# Fitting a minibinder to a yeast DUF1748 protein

How does a small protein hold on to a surface that is largely greasy but dotted with polar groups? The site on this DUF1748-domain-containing protein from Saccharomycetales is helical, mixing aliphatic and aromatic side chains with hydroxyls and positive charges. A binder must cover the carbon without stranding the polar atoms. Every structure and outcome here is computed, not measured.

Target sequence: MTLLGKTVHITADLILVATCLAGIRRNTGLTPNLRYVKNDSIRDYTARYLKFGESCYDYSVAKIGASKYFSRK

Starting binder, 79 residues: SEEEELAEILIKVQGSILKGEPLSENEYLAYVNRLKRLGVPGAEEAEREIREIARKDPDSLQIAAIIIIILILAKAASQ

Predicted structure:
């Protein structure tokens, strides 16, 4: 597996997980409770990852919303 | 090589987001110009989209990172 192939696979997985967590938060209000993460660096990393997931979610909705293959219920 | 350059761009863009090291509009456009030279489809539209975000909603500029990542993923999938 090439360097690009490994990097792409890891990237796709991270995006899918981040977007899924954003969807869960938006539909249920459930999101990781960062007050239990005591290391400041890990907490900041996790917060930025979750924020990135929210942005990925919004971008996906915008692109899907422009598609004729999807309809709004 | 092309593959190494695409992987480097992916790693750098993702790293900037997760490390909290924001990129400027010009830095994102530099990555897009590299994608144009590599023949990545959609890079010209991406340039326009990133410039519009920077003008209309600069607080959302990290969307440029998402655009760049998606272009590279799509290029890799076409191979």
């Amino acid at each position: 597996m090439t360097l690009l192939g490994k990097t792409v696979h890891i990237t796709a997985d991270l995006i899918l997980v981040a977007t899924c967590l954003a969807g869960i938060r938006r539909n249920t209000g459930l999101t990781p409770n960062l007050r239990y993460v005591k290391n400041d660096s890990i907490r900041d990393y996790t917060a930025r990852y979750l924020k990135f997931g929210e942005s990925c979610y919004d971008y996906s909705v915008a692109k899907i919303g422009a598609s004729k293959y999807f309809s709004r219920k | 090589s092309e593959e190494e350059e695409l992987a480097e761009i992916l790693i750098k863009v993702q790293g900037s987001i997760l490390k909290g090291e924001p990129l400027s509009e010009n830095e994102y456009l530099a990555y897009v110009n590299r994608l144009k030279r590599l023949g990545v489809p959609g890079a010209e539209e991406a340039e326009r989209e990133i410039r519009e975000i920077a003008r209309k909603d600069p607080d959302s500029l990290q969307i440029a990172a998402i655009i760049i990542i998606i272009l590279i993923l799509a290029k890799a999938a076409s191979q």

Initially, the binder's first helix runs along target L3, L4, T7, V8 and T11 and reaches Y45, R48, Y49 and F52. Its fourth helix meets target F52, S55, C56 and Y59, as well as V8 and T11. Each trial makes substitutions in the best binder so far, the incumbent, and is judged against it.

## Trial 1: I to K at position 11, I to T at position 63

Does this pair improve complementarity with the target?

Result: No, predicted binding worsens. In the incumbent, I11 rests against target T7 and I63 against target Y59. The variant has no reliable docked position, so its contacts are unknown. Both substitutions make a greasy position more polar, but this trial cannot separate their effects.

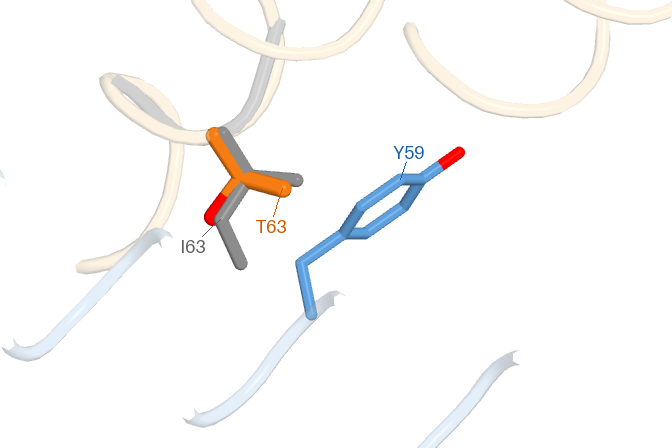
I to T at position 63 near target Y59, overlaid on the earlier pose, with the old side chain gray, the new one orange and target residues blue. Each close-up shows one of several predicted models, with close polar atoms joined by dashes; the discussion ignores those that don't recur across predictions.

## Trial 2: A to V at position 7, L to I at position 18

Do these substitutions render the binder less effective?

Result: No, it is predicted to be more effective, and becomes the incumbent. V7 offers more carbon to the same target leucines, L3 and L4, that alanine touched. I18 lies against target L14, giving up leucine's contacts with target Y45 and Y49 and its backbone hydrogen bond to R48.

Binder Q14 gains a hydrogen bond to the backbone of target T7 and contacts with target I10 and L14, while binder I11 and I66 lose some packing. The first helix may sit better, though neither substitution can claim the credit alone.

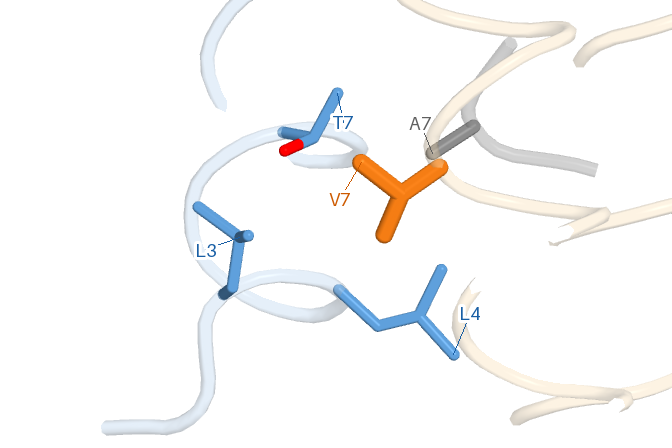
A to V at position 7, with target L3, L4 and T7.

## Trial 3: I to M at position 18, K to Q at position 19

Is this variant a weaker or stronger partner for the target?

Result: Much weaker, the prediction suggests, with no dependable pose. Incumbent I18 touches target L14, while K19 lies on target Y45 and hydrogen-bonds through its backbone to R48. Methionine is more flexible than isoleucine, and glutamine offers a ring less carbon than lysine does. Either could loosen this end of the helix.

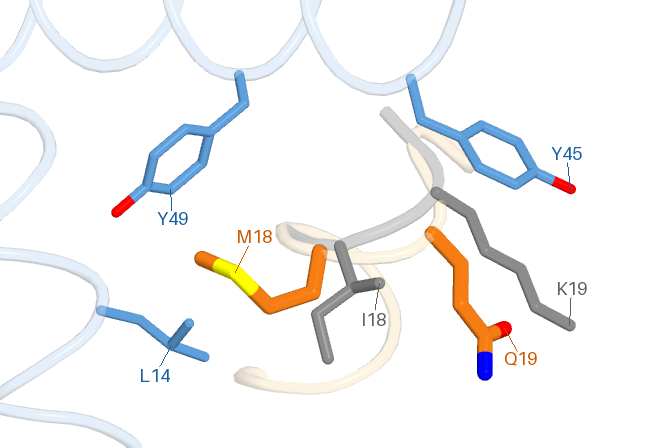
I to M at position 18 and K to Q at position 19, overlaid on the earlier pose, with target L14, Y45 and Y49.

## Trial 4: L to F at position 10, I to F at position 67

Would two phenylalanines strengthen the binder's grip?

Result: No, the modelled grip weakens greatly. Binder L10 nestles among target T7, V8 and T11, whereas I67 only grazes target Y59. The variant cannot be placed with confidence. A rigid ring may be too bulky for leucine's niche, although position 67 could also be responsible.

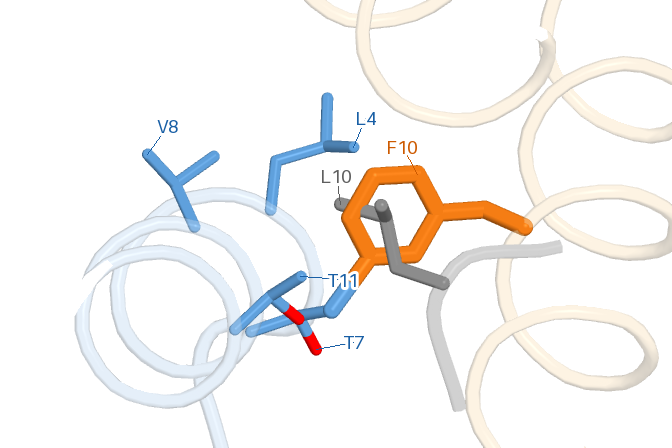
L to F at position 10, with target L4, T7, V8 and T11.

## Trial 5: V to I at position 7, Q to D at position 62, I to T at position 63

Do these three substitutions weaken binding?

Result: Yes, by prediction they do, and the pose becomes uncertain. In the incumbent, V7 meets target L3 and L4, Q62 meets target F52, and I63 meets target S55 and Y59. A carboxylate beside a phenyl ring is plausibly costly, but so is added bulk at position 7 or lost carbon at 63.

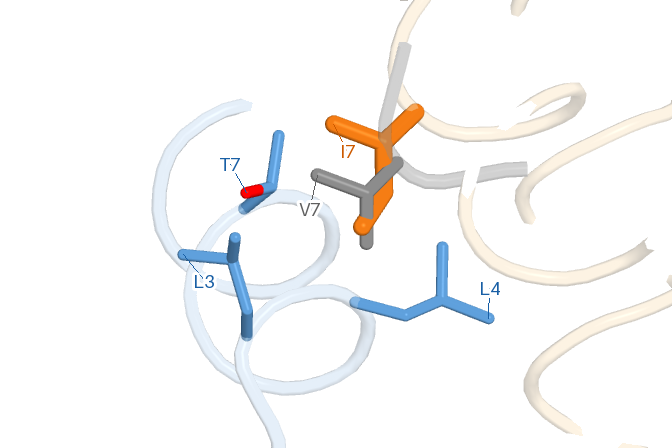
V to I at position 7, with target L3, L4 and T7.

## Trial 6: V to A at position 7, I to E at position 11, S to Y at position 60

Does this combination improve the fit to the target?

Result: No, computed binding is far worse, and no clear pose emerges. Alanine withdraws some of the carbon that V7 sets against target L3 and L4. Binder I11 and the loop residue S60 only brush target T7 and S55, respectively, so their contacts say little about the new charge and ring.

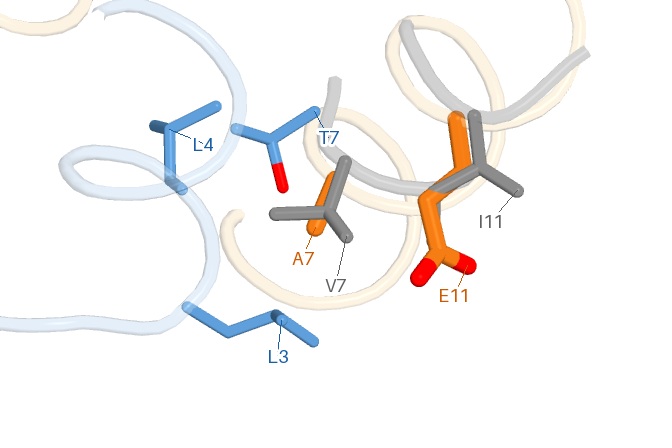
V to A at position 7 and I to E at position 11, with target L3, L4 and T7.

## Trial 7: K to F at position 19

Does K to F at position 19 make the binder less effective?

Result: No, it is predicted to be far more effective, and this is the new incumbent. F19 keeps lysine's contact with target Y45, though not its backbone hydrogen bond to R48. An aromatic ring probably suits the tyrosine better than a flexible chain, and it removes a positive charge near the arginine.

Binder V7, I18 and I67 also gain packing on target T7, Y49 and Y59, respectively. Binder L10 loses target T11, and Q14 loses target I10 and the bond to T7's backbone, so a design can advance while shedding hydrogen bonds.

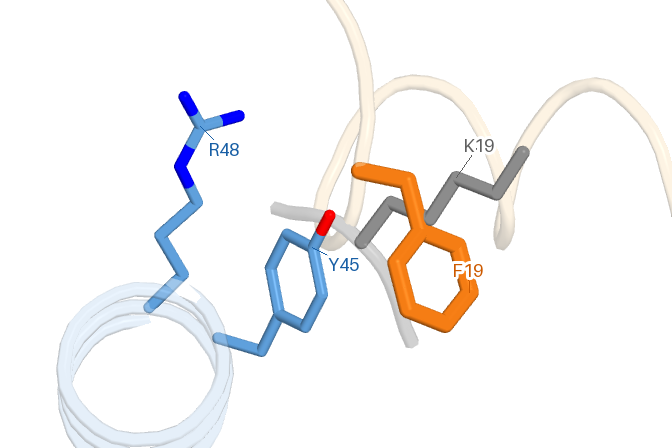
K to F at position 19, with target Y45 and R48.

## Trial 8: L to M at position 6, I to K at position 11, Q to N at position 62

Is this triple variant a weaker or stronger partner?

Result: Stronger, it appears from the prediction, and all three substitutions carry forward. M6 keeps leucine's contact with target L4. K11, like the isoleucine before it, hardly reaches target T7, which may be why a charge is tolerated. The shorter N62 trades a hydrogen bond to target S55 for packing on F52.

The pose shifts as well. Binder L10 regains target T11, and Q14 recovers its bond to T7's backbone and packs against target L14, while the packing gained in trial 7 recedes. No single substitution is isolated as the cause.

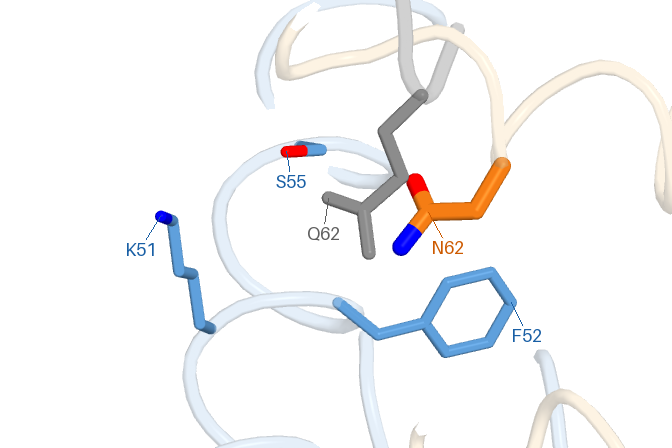
Q to N at position 62, with target K51, F52 and S55.

## Trial 9: V to L at position 13, I to L at position 67

Would these two leucines tighten the grip?

Result: No, the expected grip is much weaker, with no trustworthy pose. Binder V13 and I67 merely skim target T11 and Y59, respectively, so contacts do not explain the loss. The new shapes might disturb the binder's own packing.

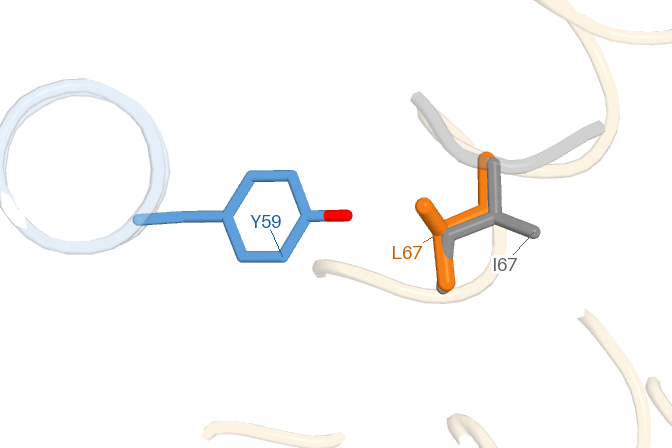
I to L at position 67, overlaid on the earlier pose, with target Y59.

## Trial 10: Q to K at position 14, F to K at position 19, I to T at position 63

Does this set weaken binding?

Result: Yes, predicted binding falls sharply, and the variant finds no settled position. Binder Q14 hydrogen-bonds to target T11 and the backbone of T7; lysine cannot copy an amide's ability to both donate and accept. The other substitutions remove the ring beside target Y45 and trim the side chain on target S55 and Y59. Of these, only position 19 has so far been tested alone, and there phenylalanine was favored.

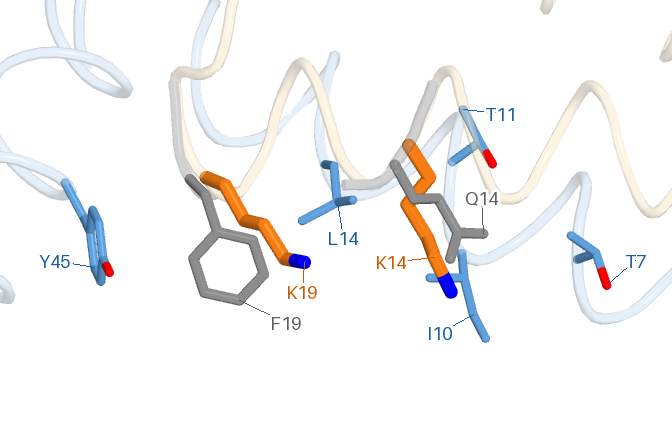
Q to K at position 14 and F to K at position 19, with target T7, I10, T11, L14 and Y45.

## Trial 11: L to M at position 23, I to T at position 63

Does this pair improve complementarity at the interface?

Result: No, modelled binding worsens greatly, leaving the pose unresolved. Binder L23 sits in a loop without lasting target contact, whereas I63 lies on target S55 and Y59. Suspicion falls on position 63, though the loop could matter indirectly.

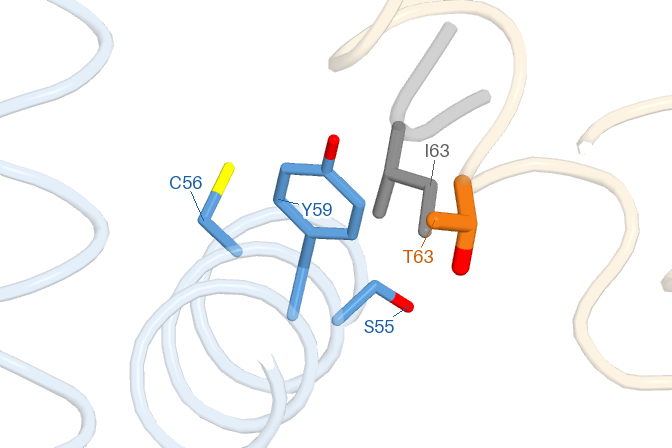
I to T at position 63, with target S55, C56 and Y59.

## Trial 12: I to T at position 63

Does I to T at position 63, by itself, render the binder less effective?

Result: Yes, far less effective by prediction, with no convincing pose. Threonine keeps isoleucine's branching but is shorter and carries a hydroxyl, so it probably covers target S55 and Y59 poorly. This substitution could account for the losses in trials 1, 5, 10 and 11, which therefore say little against its companions.

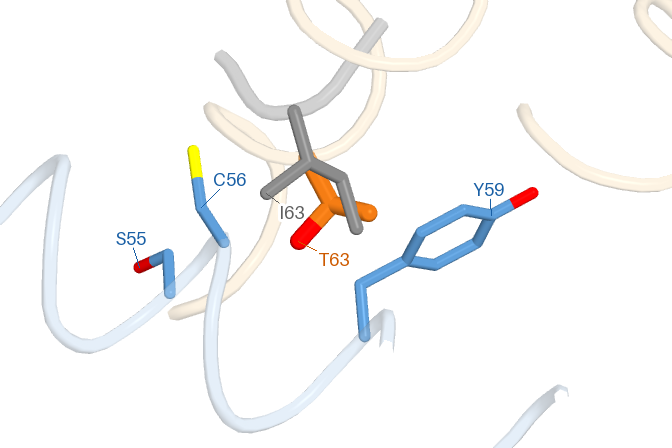
I to T at position 63, with target S55, C56 and Y59.

## Trial 13: I to G at position 70

Is the variant with glycine here a weaker or stronger partner?

Result: Much weaker, the computation suggests, and it cannot be docked reliably. Binder I70 touched target Y59 in the starting design but has no steady target contact in the incumbent, so lost contacts offer no explanation. Glycine may destabilize the fourth helix or leave a cavity within the binder.

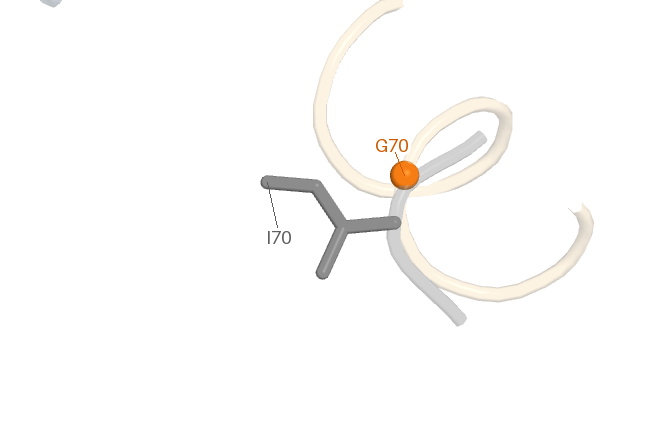
I to G at position 70, overlaid on the earlier pose, with no target residue close enough to be drawn.

## Trial 14: F to N at position 19, E to K at position 49

Would these substitutions strengthen the hold on the target?

Result: No, the predicted hold weakens greatly, and the pose is indeterminate. From the binder's third helix, E49 packs against and hydrogen-bonds to target Y59 and forms a salt bridge with target K63. Lysine would make that attraction a repulsion, while asparagine removes the ring that meets target Y45. Either could be enough.

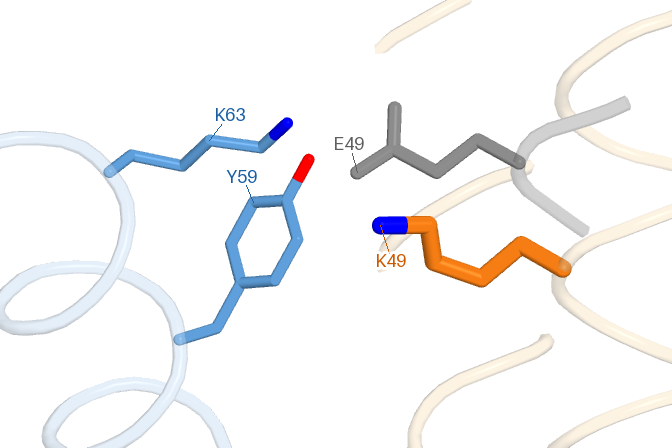
E to K at position 49, with target Y59 and K63.

## Trial 15: V to A at position 13, I to F at position 18, I to Y at position 69

Does this trio weaken binding?

Result: Yes, severely in the model, which offers no firm pose. Binder I69 fits against target V8, T11 and A12, I18 meets target L14, and V13 scarcely reaches T11. Aromatic rings may crowd the two isoleucine sites, but the effects cannot be separated.

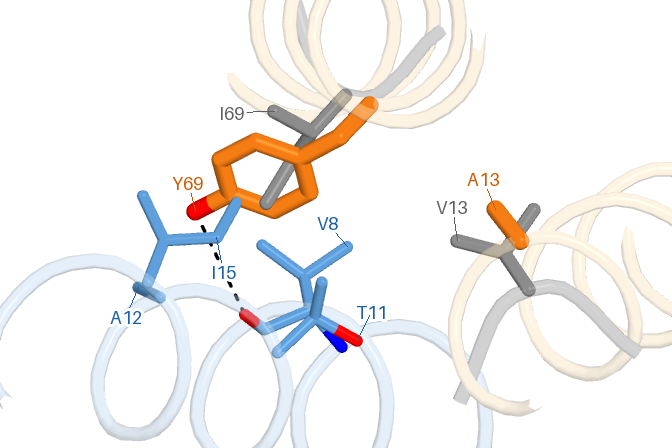
I to Y at position 69 and V to A at position 13, with target V8, T11, A12 and I15.

## Trial 16: I to L at position 18

Does I to L at position 18 improve the fit?

Result: No, predicted binding is far worse. Isoleucine packs against target L14; leucine loses that contact and only grazes target Y45. Binder L73 gains contact with target V8, which does not compensate. Since the two side chains are isomers, shape is the likely cause, consistent with trial 2 and with the losses in variants carrying methionine or phenylalanine here.

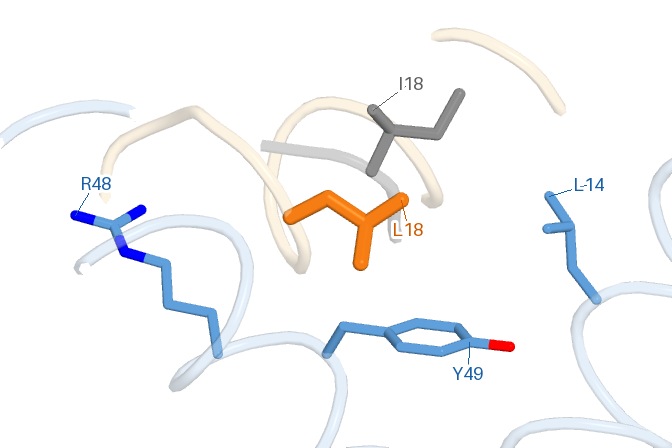
I to L at position 18, with target L14, R48 and Y49.

## What this target wants from a binder

The best design comes from trial 8. It carries M6, V7, K11, I18, F19 and N62, has a confidently modelled interface, and is predicted to bind far better than the start.

Final binder: SEEEEMVEILKKVQGSIIFGEPLSENEYLAYVNRLKRLGVPGAEEAEREIREIARKDPDSLNIAAIIIIILILAKAASQ

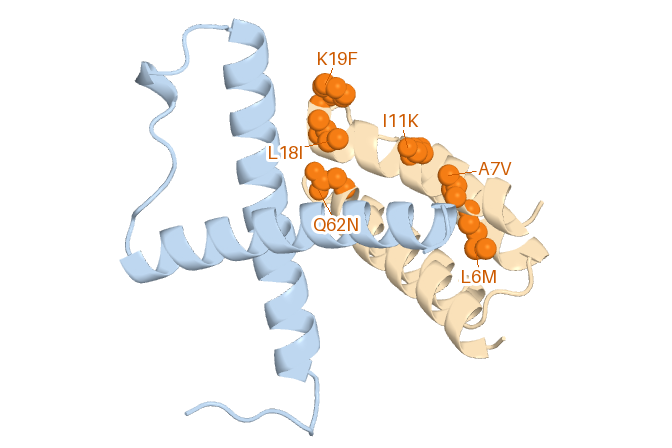
The final complex, target pale blue and binder pale orange, with side chains that differ from the start as orange spheres.

The predictions favor a mostly hydrophobic face with closely matched shapes. The clearest evidence comes from single substitutions: isoleucine at binder position 18 against target L14, phenylalanine at 19 against target Y45, and isoleucine at 63 against target S55 and Y59.

Other features of the favored design are less directly tested. Binder M6, V7 and L10 cover the target's first helix from L3 to T11, and I69 meets target V8, T11 and A12. Binder I17, N62 and A65 gather around target F52, while I66 reaches target I15, C56 and Y59. Polar groups have specific partners: the amide of binder Q14 with target T7 and T11, the backbone of binder G20 with target R48, and the carboxylate of binder E49 with target Y59 and K63.

The predictions argue against leucine at binder position 18, lysine at 19, threonine at 63 and glycine at 70. More tentatively, since these changes came in groups, they discourage aromatic bulk at 10, 18 and 69 and positive charge at 14 or 49.